# Designing an antibody against dTMP kinase

The target is dTMP kinase from Pseudomonas putida, an enzyme that phosphorylates thymidine monophosphate; the sequence may cover only part of it.

Target: MHMPFISIEGIDGSGKSEQVKRLVDHLRALGLSVLQTKEPDGGHLGKEVRAILTHADRNLASAEQLLLVSAARYDHVKNVIRPALENGQWVILRSFR

Starting antibody Fv: VH: QVQLVQSGAEVKKPGSSVKVSCKASGYTFTKYLMHWVRQAPGQGLEWIGYILLLYDITEYNQKFKDKATITADESTNTAYMELSSLRSEDTAVYYCARSRGALDYWGQGTLVTVSS VL: DIQMTQSPSTLSASVGDRVTITCSASSSIKRLHWYQQKPGKAPKLLIYTVSNLESGVPARFSGSGSGTEFTLTISSLQPDDFATYYCHQLYNLPPTFGQGTKVEVK

The two are predicted to dock like this:
């Protein structure tokens, strides 16, 4: 099933933030409901994962960091993105990788 | 002045397809949503889908996702809707309509009649 | 999907009457629009975003409401106002229309 969802990835030095802003502003100006969200802290668990990664990155193995990011992404999709789509909103996601 | 002019009425046999056009003028075609809405005889209005060319966006009512294909041609400012595998219950007037939040301009409608 | 339910489905009225049509949404919505349709014609936008009159629409038309309950009022019905009226939301996908209210001669 196609869903009203767009994910913008990559390093912002290429003007990605302005592109996201233009898209979101345009869709809203056309009278559409739009949720703008981002990784990793768009969901509840992601805020805690960000805190762990920011303060403990010297102490975590690469695999541990991947598992934490994956858990944050799962929580974000399950508890924020999917409910918004089911409620008829557009979702514009700024992905950090 | 905004105008939406649709192609003429069509009579089709079951199982065939039809492509309805909607030529827009008087505004920047790519920047607004162009909707397709149908109205079966004696019935209310039913949303089919929309296109927004600026971002190459097309959205469909789930009911019509395997029935309708919405396209547009920026060079001619024309939106199209193709209906496939026509059945008698597809008999309706099909409207194009522009939105800027509400459907502020409508085409005159195209009657598609599907009969054996 | 947000269902839009209009009341009444049919309304008999005389010229000069005050006419009120209601639209109930199955969940709270922020933007609701009203259209008028006469037989054999395309719908015409009357009111956008609850209460704003579209250009060229007579001042006898007004809209109000919030949350799940909205009304269209014609303060003094004119012969030109016998038509079918639809409420509509586009803010949440999929866009949905009310089933219509036919205003006819008493």
């Amino acid at each position: 099933m196609h869903m009203p969802f767009i994910s913008i990835e990559g390093i912002d030095g290429s003007g990605k933030s302005e592109q996201v802003k233009r898209l979101v502003d345009h869709l809203r100006a056309l009278g559409l409901s739009v949720l703008q969200t981002k990784e990793p802290d768009g969901g509840h668990l992601g805020k805690e994962v960000r805190a762990i990664l920011t303060h403990a990155d010297r102490n975590l193995a690469s695999a541990e960091q991947l598992l934490l990011v994956s858990a944050a992404r799962y929580d974000h999709v399950k508890n924020v993105i999917r409910p918004a789509l089911e409620n008829g909103q557009w979702v514009i996601l700024r992905s950090f990788r | 002045q905004v105008q939406l002019v649709q192609s003429g009425a069509e009579v089709k046999k079951p199982g065939s397809s039809v492509k309805v056009s909607c030529k827009a003028s008087g505004y920047t075609f790519t920047k607004y949503l162009m909707h397709w809405v149908r109205q079966a005889p004696g019935q209310g209005l039913e949303w089919i889908g929309y296109i927004l060319l600026l971002y190459d966006i097309t959205e469909y009512n789930q009911k019509f996702k395997d029935k309708a294909t919405i396209t547009a041609d920026e060079s001619t400012n024309t939106a199209y809707m193709e209906l496939s595998s026509l059945r008698s219950e597809d008999t309706a007037v099909y409207y194009c309509a522009r939105s800027r939040g509400a459907l502020d301009y409508w085409g005159q409608g195209t009657l598609v009649t599907v009969s054996s | 999907d947000i269902q839009m339910t209009q009341s009444p489905s049919t309304l008999s009225a005389s010229v000069g009457d005050r006419v009120t049509i209601t639209c109930s949404a199955s969940s709270s919505i922020k933007r609701l629009h009203w259209y008028q349709q006469k037989p054999g014609k395309a719908p015409k936008l009357l009111i956008y975003t609850v209460s704003n009159l579209e250009s060229g629409v007579p001042a006898r038309f007004s809209g109000s409401g919030s949350g799940t309950e909205f009304t269209l009022t014609i303060s003094s019905l004119q012969p030109d106002d016998f038509a079918t009226y639809y409420c509509h939301q586009l803010y949440n996908l999929p866009p949905t229309f009310g089933q219509g209210t036919k205003v006819e001669v008493k």

The site spans the target's N-terminal residues M1 to I6, a helix carrying L23, H26 and L30, the following loop G31 to S33, and the stretch N87 to W90. HC and LC mark the antibody's heavy and light chains, each numbered sequentially. All structures and binding changes here are computed, not measured.

## Round 1

Should we worry that HC L33->F with HC E59->L might wreck binding?

Prediction: Yes, binding worsens greatly. In the starting design, HC L33 rests against target L30 and L32, while HC E59 hydrogen-bonds to target H2 and lies against P4 and W90. The variant has no reliable pose. Phenylalanine may crowd the leucines, but either swap could be responsible.

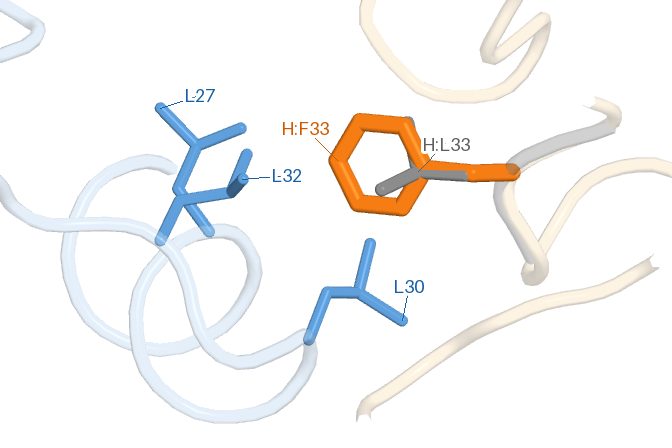
HC L33->F overlaid on the earlier pose near target L27, L30 and L32, with the old side chain gray, the new orange and the target blue. Each close-up shows one of several predicted models, with close polar atoms joined by dashes; the text counts only contacts that most of the models share.

## Round 2

Do HC Y50->P and LC R31->N make the antibody stick better?

Prediction: No, binding is far weaker. HC Y50 touches target L32 and hydrogen-bonds to W90; LC R31 only grazes target R28 and G31. The variant cannot be placed confidently. Proline cannot supply that side-chain bond and may distort CDR-H2.

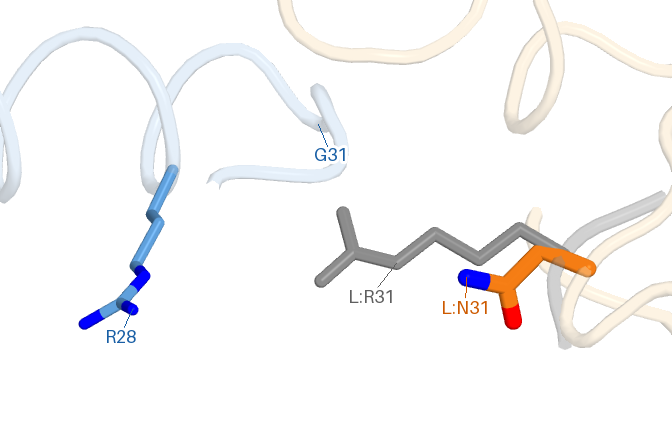
LC R31->N overlaid on the earlier pose near target R28 and G31.

## Round 3

Is the antibody a worse binder after HC R100->E?

Prediction: No, it binds better and becomes the current lead. This CDR-H3 residue brushes target A29 and L30 before the swap, and G31 as well afterward. Such faint contacts explain little, though the reversed charge may suit the nearby target surface.

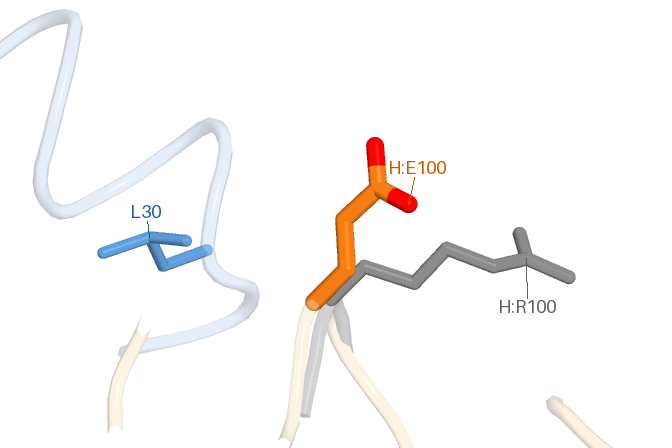
HC R100->E beside target L30.

## Round 4

Could HC Y50->V with LC L90->F damage binding?

Prediction: Yes, severely. No dependable pose emerges. Valine cannot make HC Y50's hydrogen bond to target W90. LC L90 only skims target L30, G31 and L32, but a ring there might disturb CDR-L3.

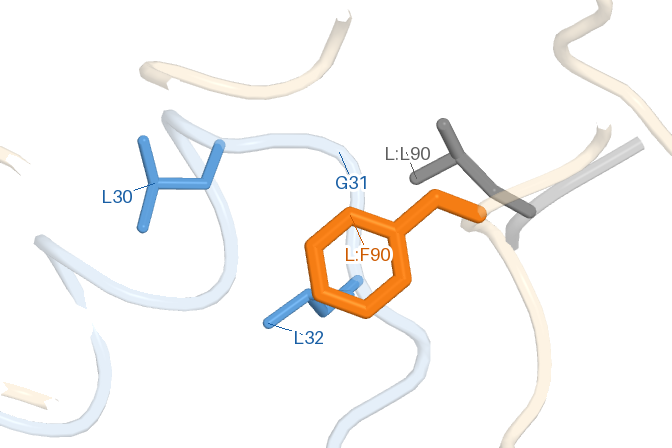
LC L90->F near target L30, G31 and L32.

## Round 5

Do HC Y32->V and HC Y50->W improve the grip?

Prediction: No, it weakens greatly. HC position 32 grazes target L30 either way. The new tryptophan lies against target L32 and W90 but lacks the hydrogen bond, suggesting that aromatic bulk cannot replace it.

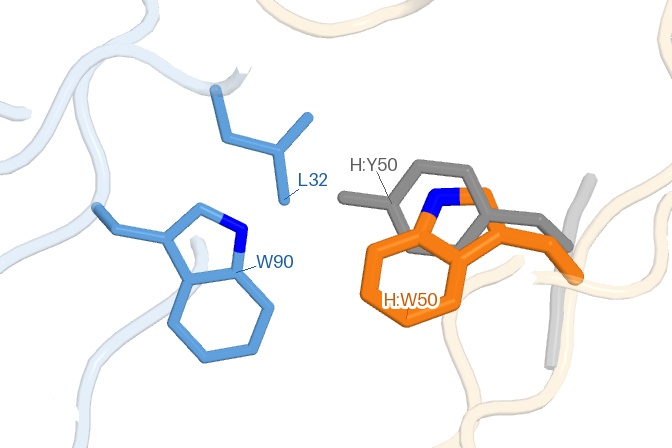
HC Y50->W beside target L32 and W90.

## Round 6

Does the design bind worse than the current lead after HC T58->I and LC N92->F?

Prediction: No, it binds better, and both swaps carry forward. LC N92 hydrogen-bonds to the backbone of target N87; phenylalanine instead spreads across S33, G88 and Q89. HC position 58 goes from no steady contact to brushing target H2. The ring's broader coverage may outweigh the lost bond, although neither swap is tested alone.

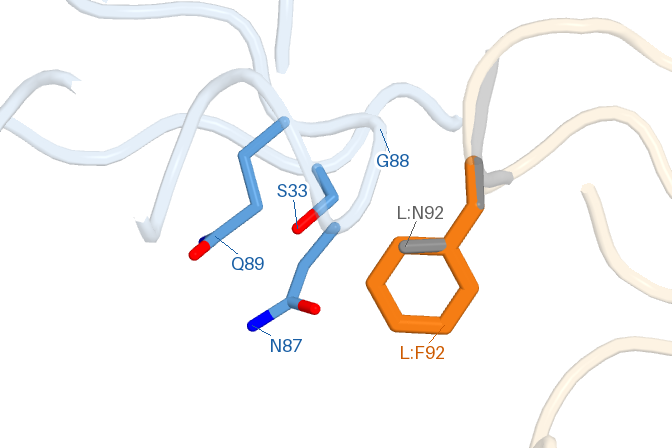
LC N92->F among target S33, N87, G88 and Q89.

## Round 7

Is LC L93->Y a threat to binding?

Prediction: No, binding is about the same, and the current lead stays. Tyrosine keeps the packing on target P4 and G88 and the backbone bond to G88, but loses W90. HC Y50 shifts its packing from target L32 to W90, while HC L54 and LC F92 lose target H26 and Q89, respectively. The larger side chain seems to add nothing overall.

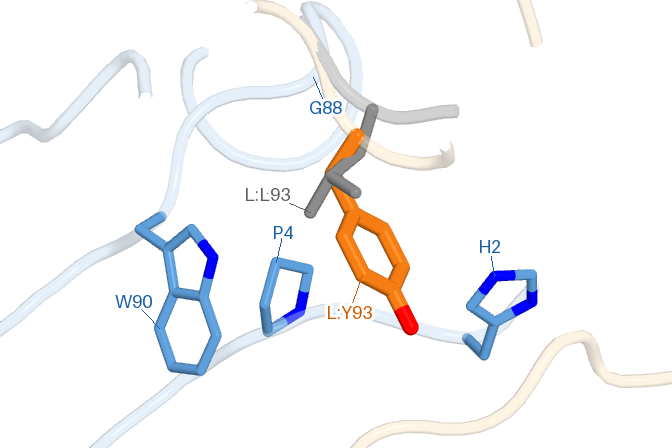
LC L93->Y near target H2, P4, G88 and W90.

## Round 8

Would HC K31->R with HC Y50->F tighten binding?

Prediction: No, it makes binding much worse. Arginine preserves lysine's packing and backbone hydrogen bond at target H26. Phenylalanine, lacking only tyrosine's hydroxyl, has no steady target contact. HC L33 also loses target L32, and HC L54 loses H26. The missing hydroxyl is the likelier cause.

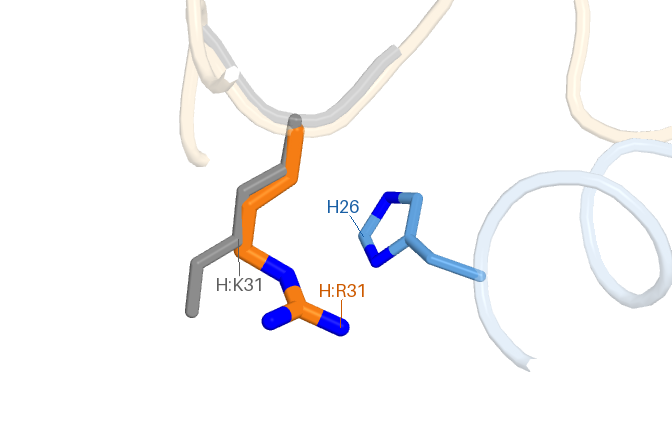
HC K31->R beside target H26.

## Round 9

Do HC L52->V and LC Y91->N leave a poorer binder?

Prediction: Yes, a far poorer one, with no trustworthy pose. In the current lead, HC L52 meets target L30, while LC Y91 covers target G31, L32 and S33 and bonds backbone to backbone with S33. Both replacements are smaller and may leave gaps.

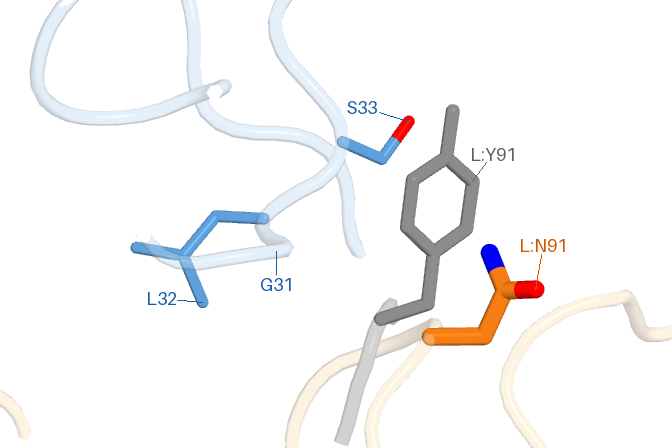
LC Y91->N overlaid on the earlier pose near target G31, L32 and S33.

## Round 10

Should we fear for binding with HC L52->F and HC E59->Y?

Prediction: Yes, it drops sharply. Phenylalanine reaches beyond target L30 to L27 and W90. HC E59, by now only packing on target P4 and W90, gives way to a tyrosine that keeps just P4. Neighboring residues gain target M1, H2 and I6, but HC K31 and L54 stop packing on H26, and HC Y50 leaves L32. The added bulk may pull the antibody away from the helix.

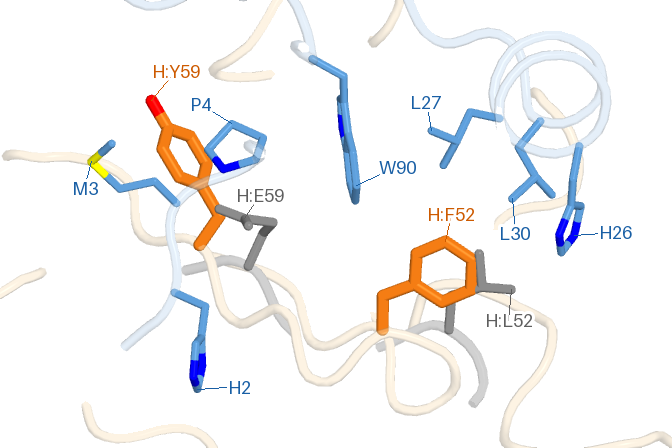
HC L52->F and HC E59->Y amid target H2, M3, P4, H26, L27, L30 and W90.

## Round 11

Do HC E59->L and LC Y91->E help the antibody hold on?

Prediction: Yes, binding improves, and this becomes the current lead. Leucine adds target H2 and M3 to P4 and W90, plausibly suiting this largely nonpolar patch better than a charge. LC E91 gives up tyrosine's packing but keeps the backbone bond to target S33. LC R31 now rests on target G31, while HC Y50 loses L32 and LC L93 loses W90.

The swaps share the credit. Their result casts suspicion on HC L33->F in round 1 and HC L52->V in round 9, though backgrounds and substitutions differ.

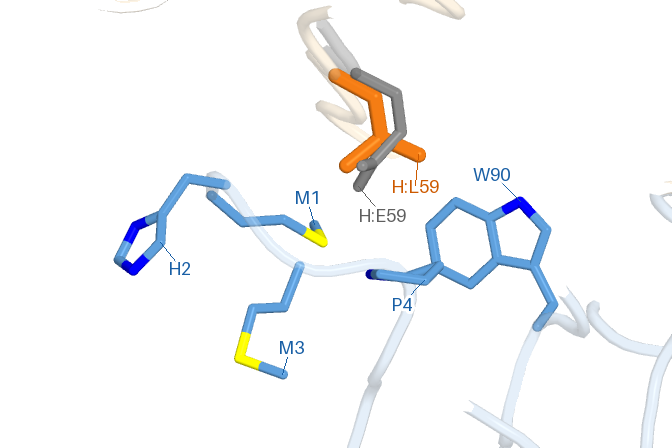
HC E59->L beside target M1, H2, M3, P4 and W90.

## Round 12

Is binding weaker after HC Y50->I and LC L90->N?

Prediction: Yes, far weaker. Isoleucine touches target W90 without the hydrogen bond, and LC L93 regains W90. LC position 90 still skims target G31 and L32 but no longer L30. Again, packing appears a poor substitute for the bond.

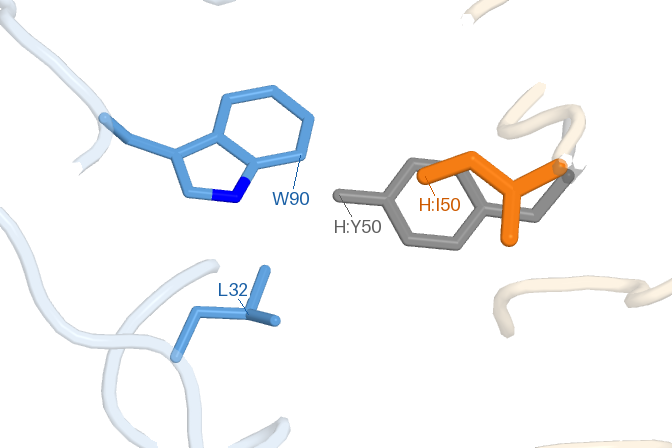
HC Y50->I near target L32 and W90.

## Round 13

Might HC S99->V with LC R31->E spoil binding?

Prediction: Yes, badly, and the pose becomes uncertain. HC S99 only grazes target L30, and LC R31 rests on target G31. These contacts do not settle whether the branched valine or the charge reversal matters more.

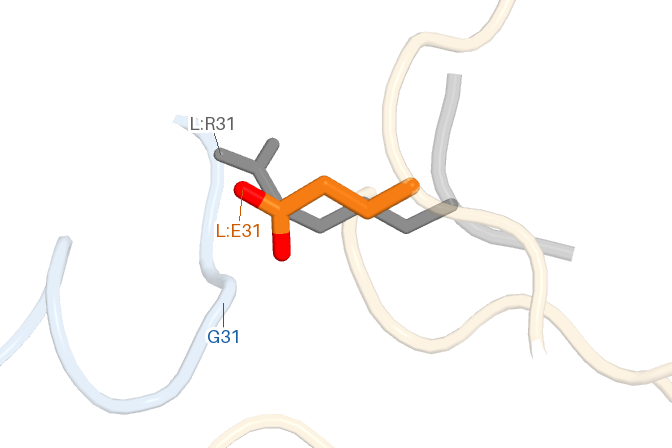
LC R31->E near target G31.

## Round 14

Do HC L33->Q and HC Y50->L strengthen binding?

Prediction: No, they weaken it greatly, leaving no convincing pose. Polar glutamine probably fits target L30 and L32 less well than leucine does, and the other swap removes the group that bonds to target W90.

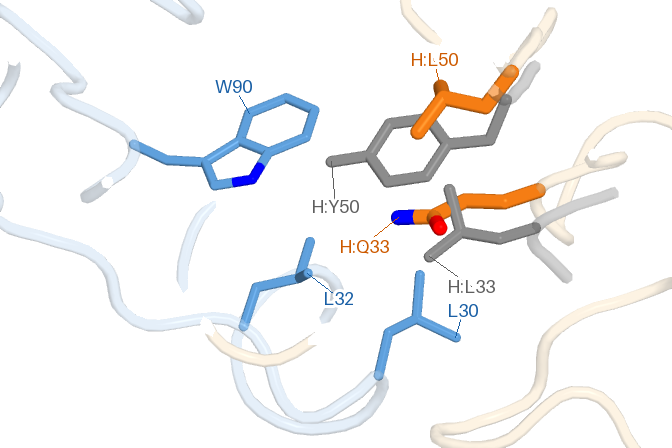
HC L33->Q and HC Y50->L near target L30, L32 and W90.

## Round 15

Does the design fall behind the current lead with HC G101->A and LC L93->G?

Prediction: Yes, it binds worse. HC position 101 brushes target L30 either way. LC G93 keeps the backbone bond to target G88 but loses packing on P4 and G88, and LC F92 also leaves G88. New contacts, from HC Y50 to target W90, HC I57 to P4 and LC P94 to M1, apparently do not compensate. Since tyrosine is tolerated at LC position 93, some bulk there may matter.

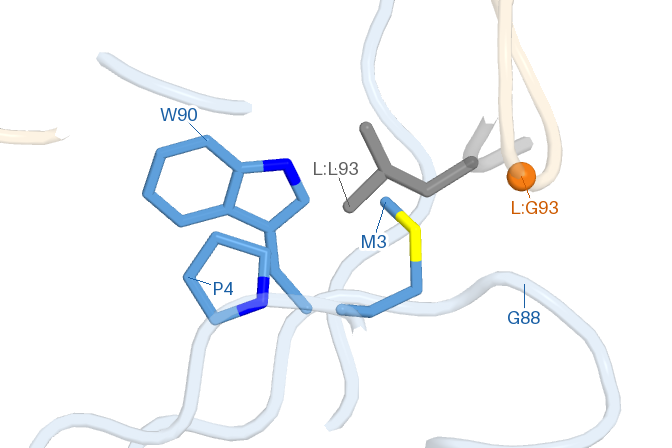
LC L93->G near target M3, P4, G88 and W90.

## What this target wants

The best design comes from round 11 and carries HC T58->I, E59->L and R100->E with LC Y91->E and N92->F. It is predicted to bind far better than the start, with a confidently modelled interface.

Final design: VH: QVQLVQSGAEVKKPGSSVKVSCKASGYTFTKYLMHWVRQAPGQGLEWIGYILLLYDIILYNQKFKDKATITADESTNTAYMELSSLRSEDTAVYYCARSEGALDYWGQGTLVTVSS VL: DIQMTQSPSTLSASVGDRVTITCSASSSIKRLHWYQQKPGKAPKLLIYTVSNLESGVPARFSGSGSGTEFTLTISSLQPDDFATYYCHQLEFLPPTFGQGTKVEVK

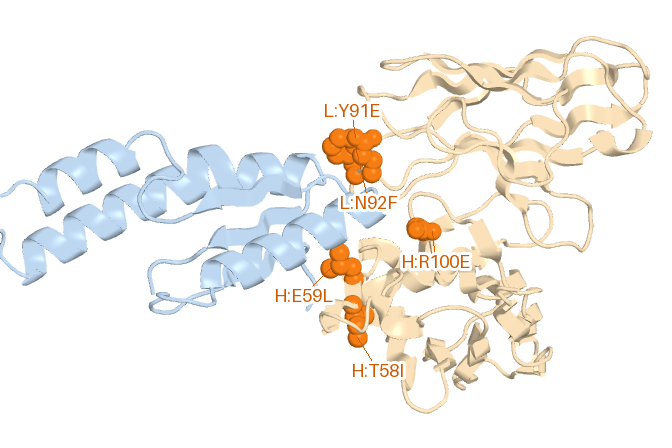
The final complex, with the target pale blue, the antibody pale orange and the changed side chains as orange spheres.

The predictions favor keeping tyrosine at HC position 50 to hydrogen-bond with target W90. Every design replacing it fares far worse, although each carries a second swap. They also favor leucines at HC positions 33 and 52 against target L30 and its neighbors. HC K31, L54 and Y55 hold the helix at H26, while nonpolar HC I57 and L59 cover the target's N-terminus and W90.

On the light chain, the favored arrangement has backbone bonds from positions 91 and 93 to target S33 and G88, phenylalanine at 92, and leucine or tyrosine at 93. Glutamate is accommodated at LC position 91 and preferred to arginine at HC position 100.

The modelled results argue against losing the HC Y50 hydroxyl, resizing the leucines that face target L30, or stripping LC position 93 to glycine. They also counsel care at lightly touching positions such as LC R31, LC L90 and HC S99, which are changed only in designs that fare far worse.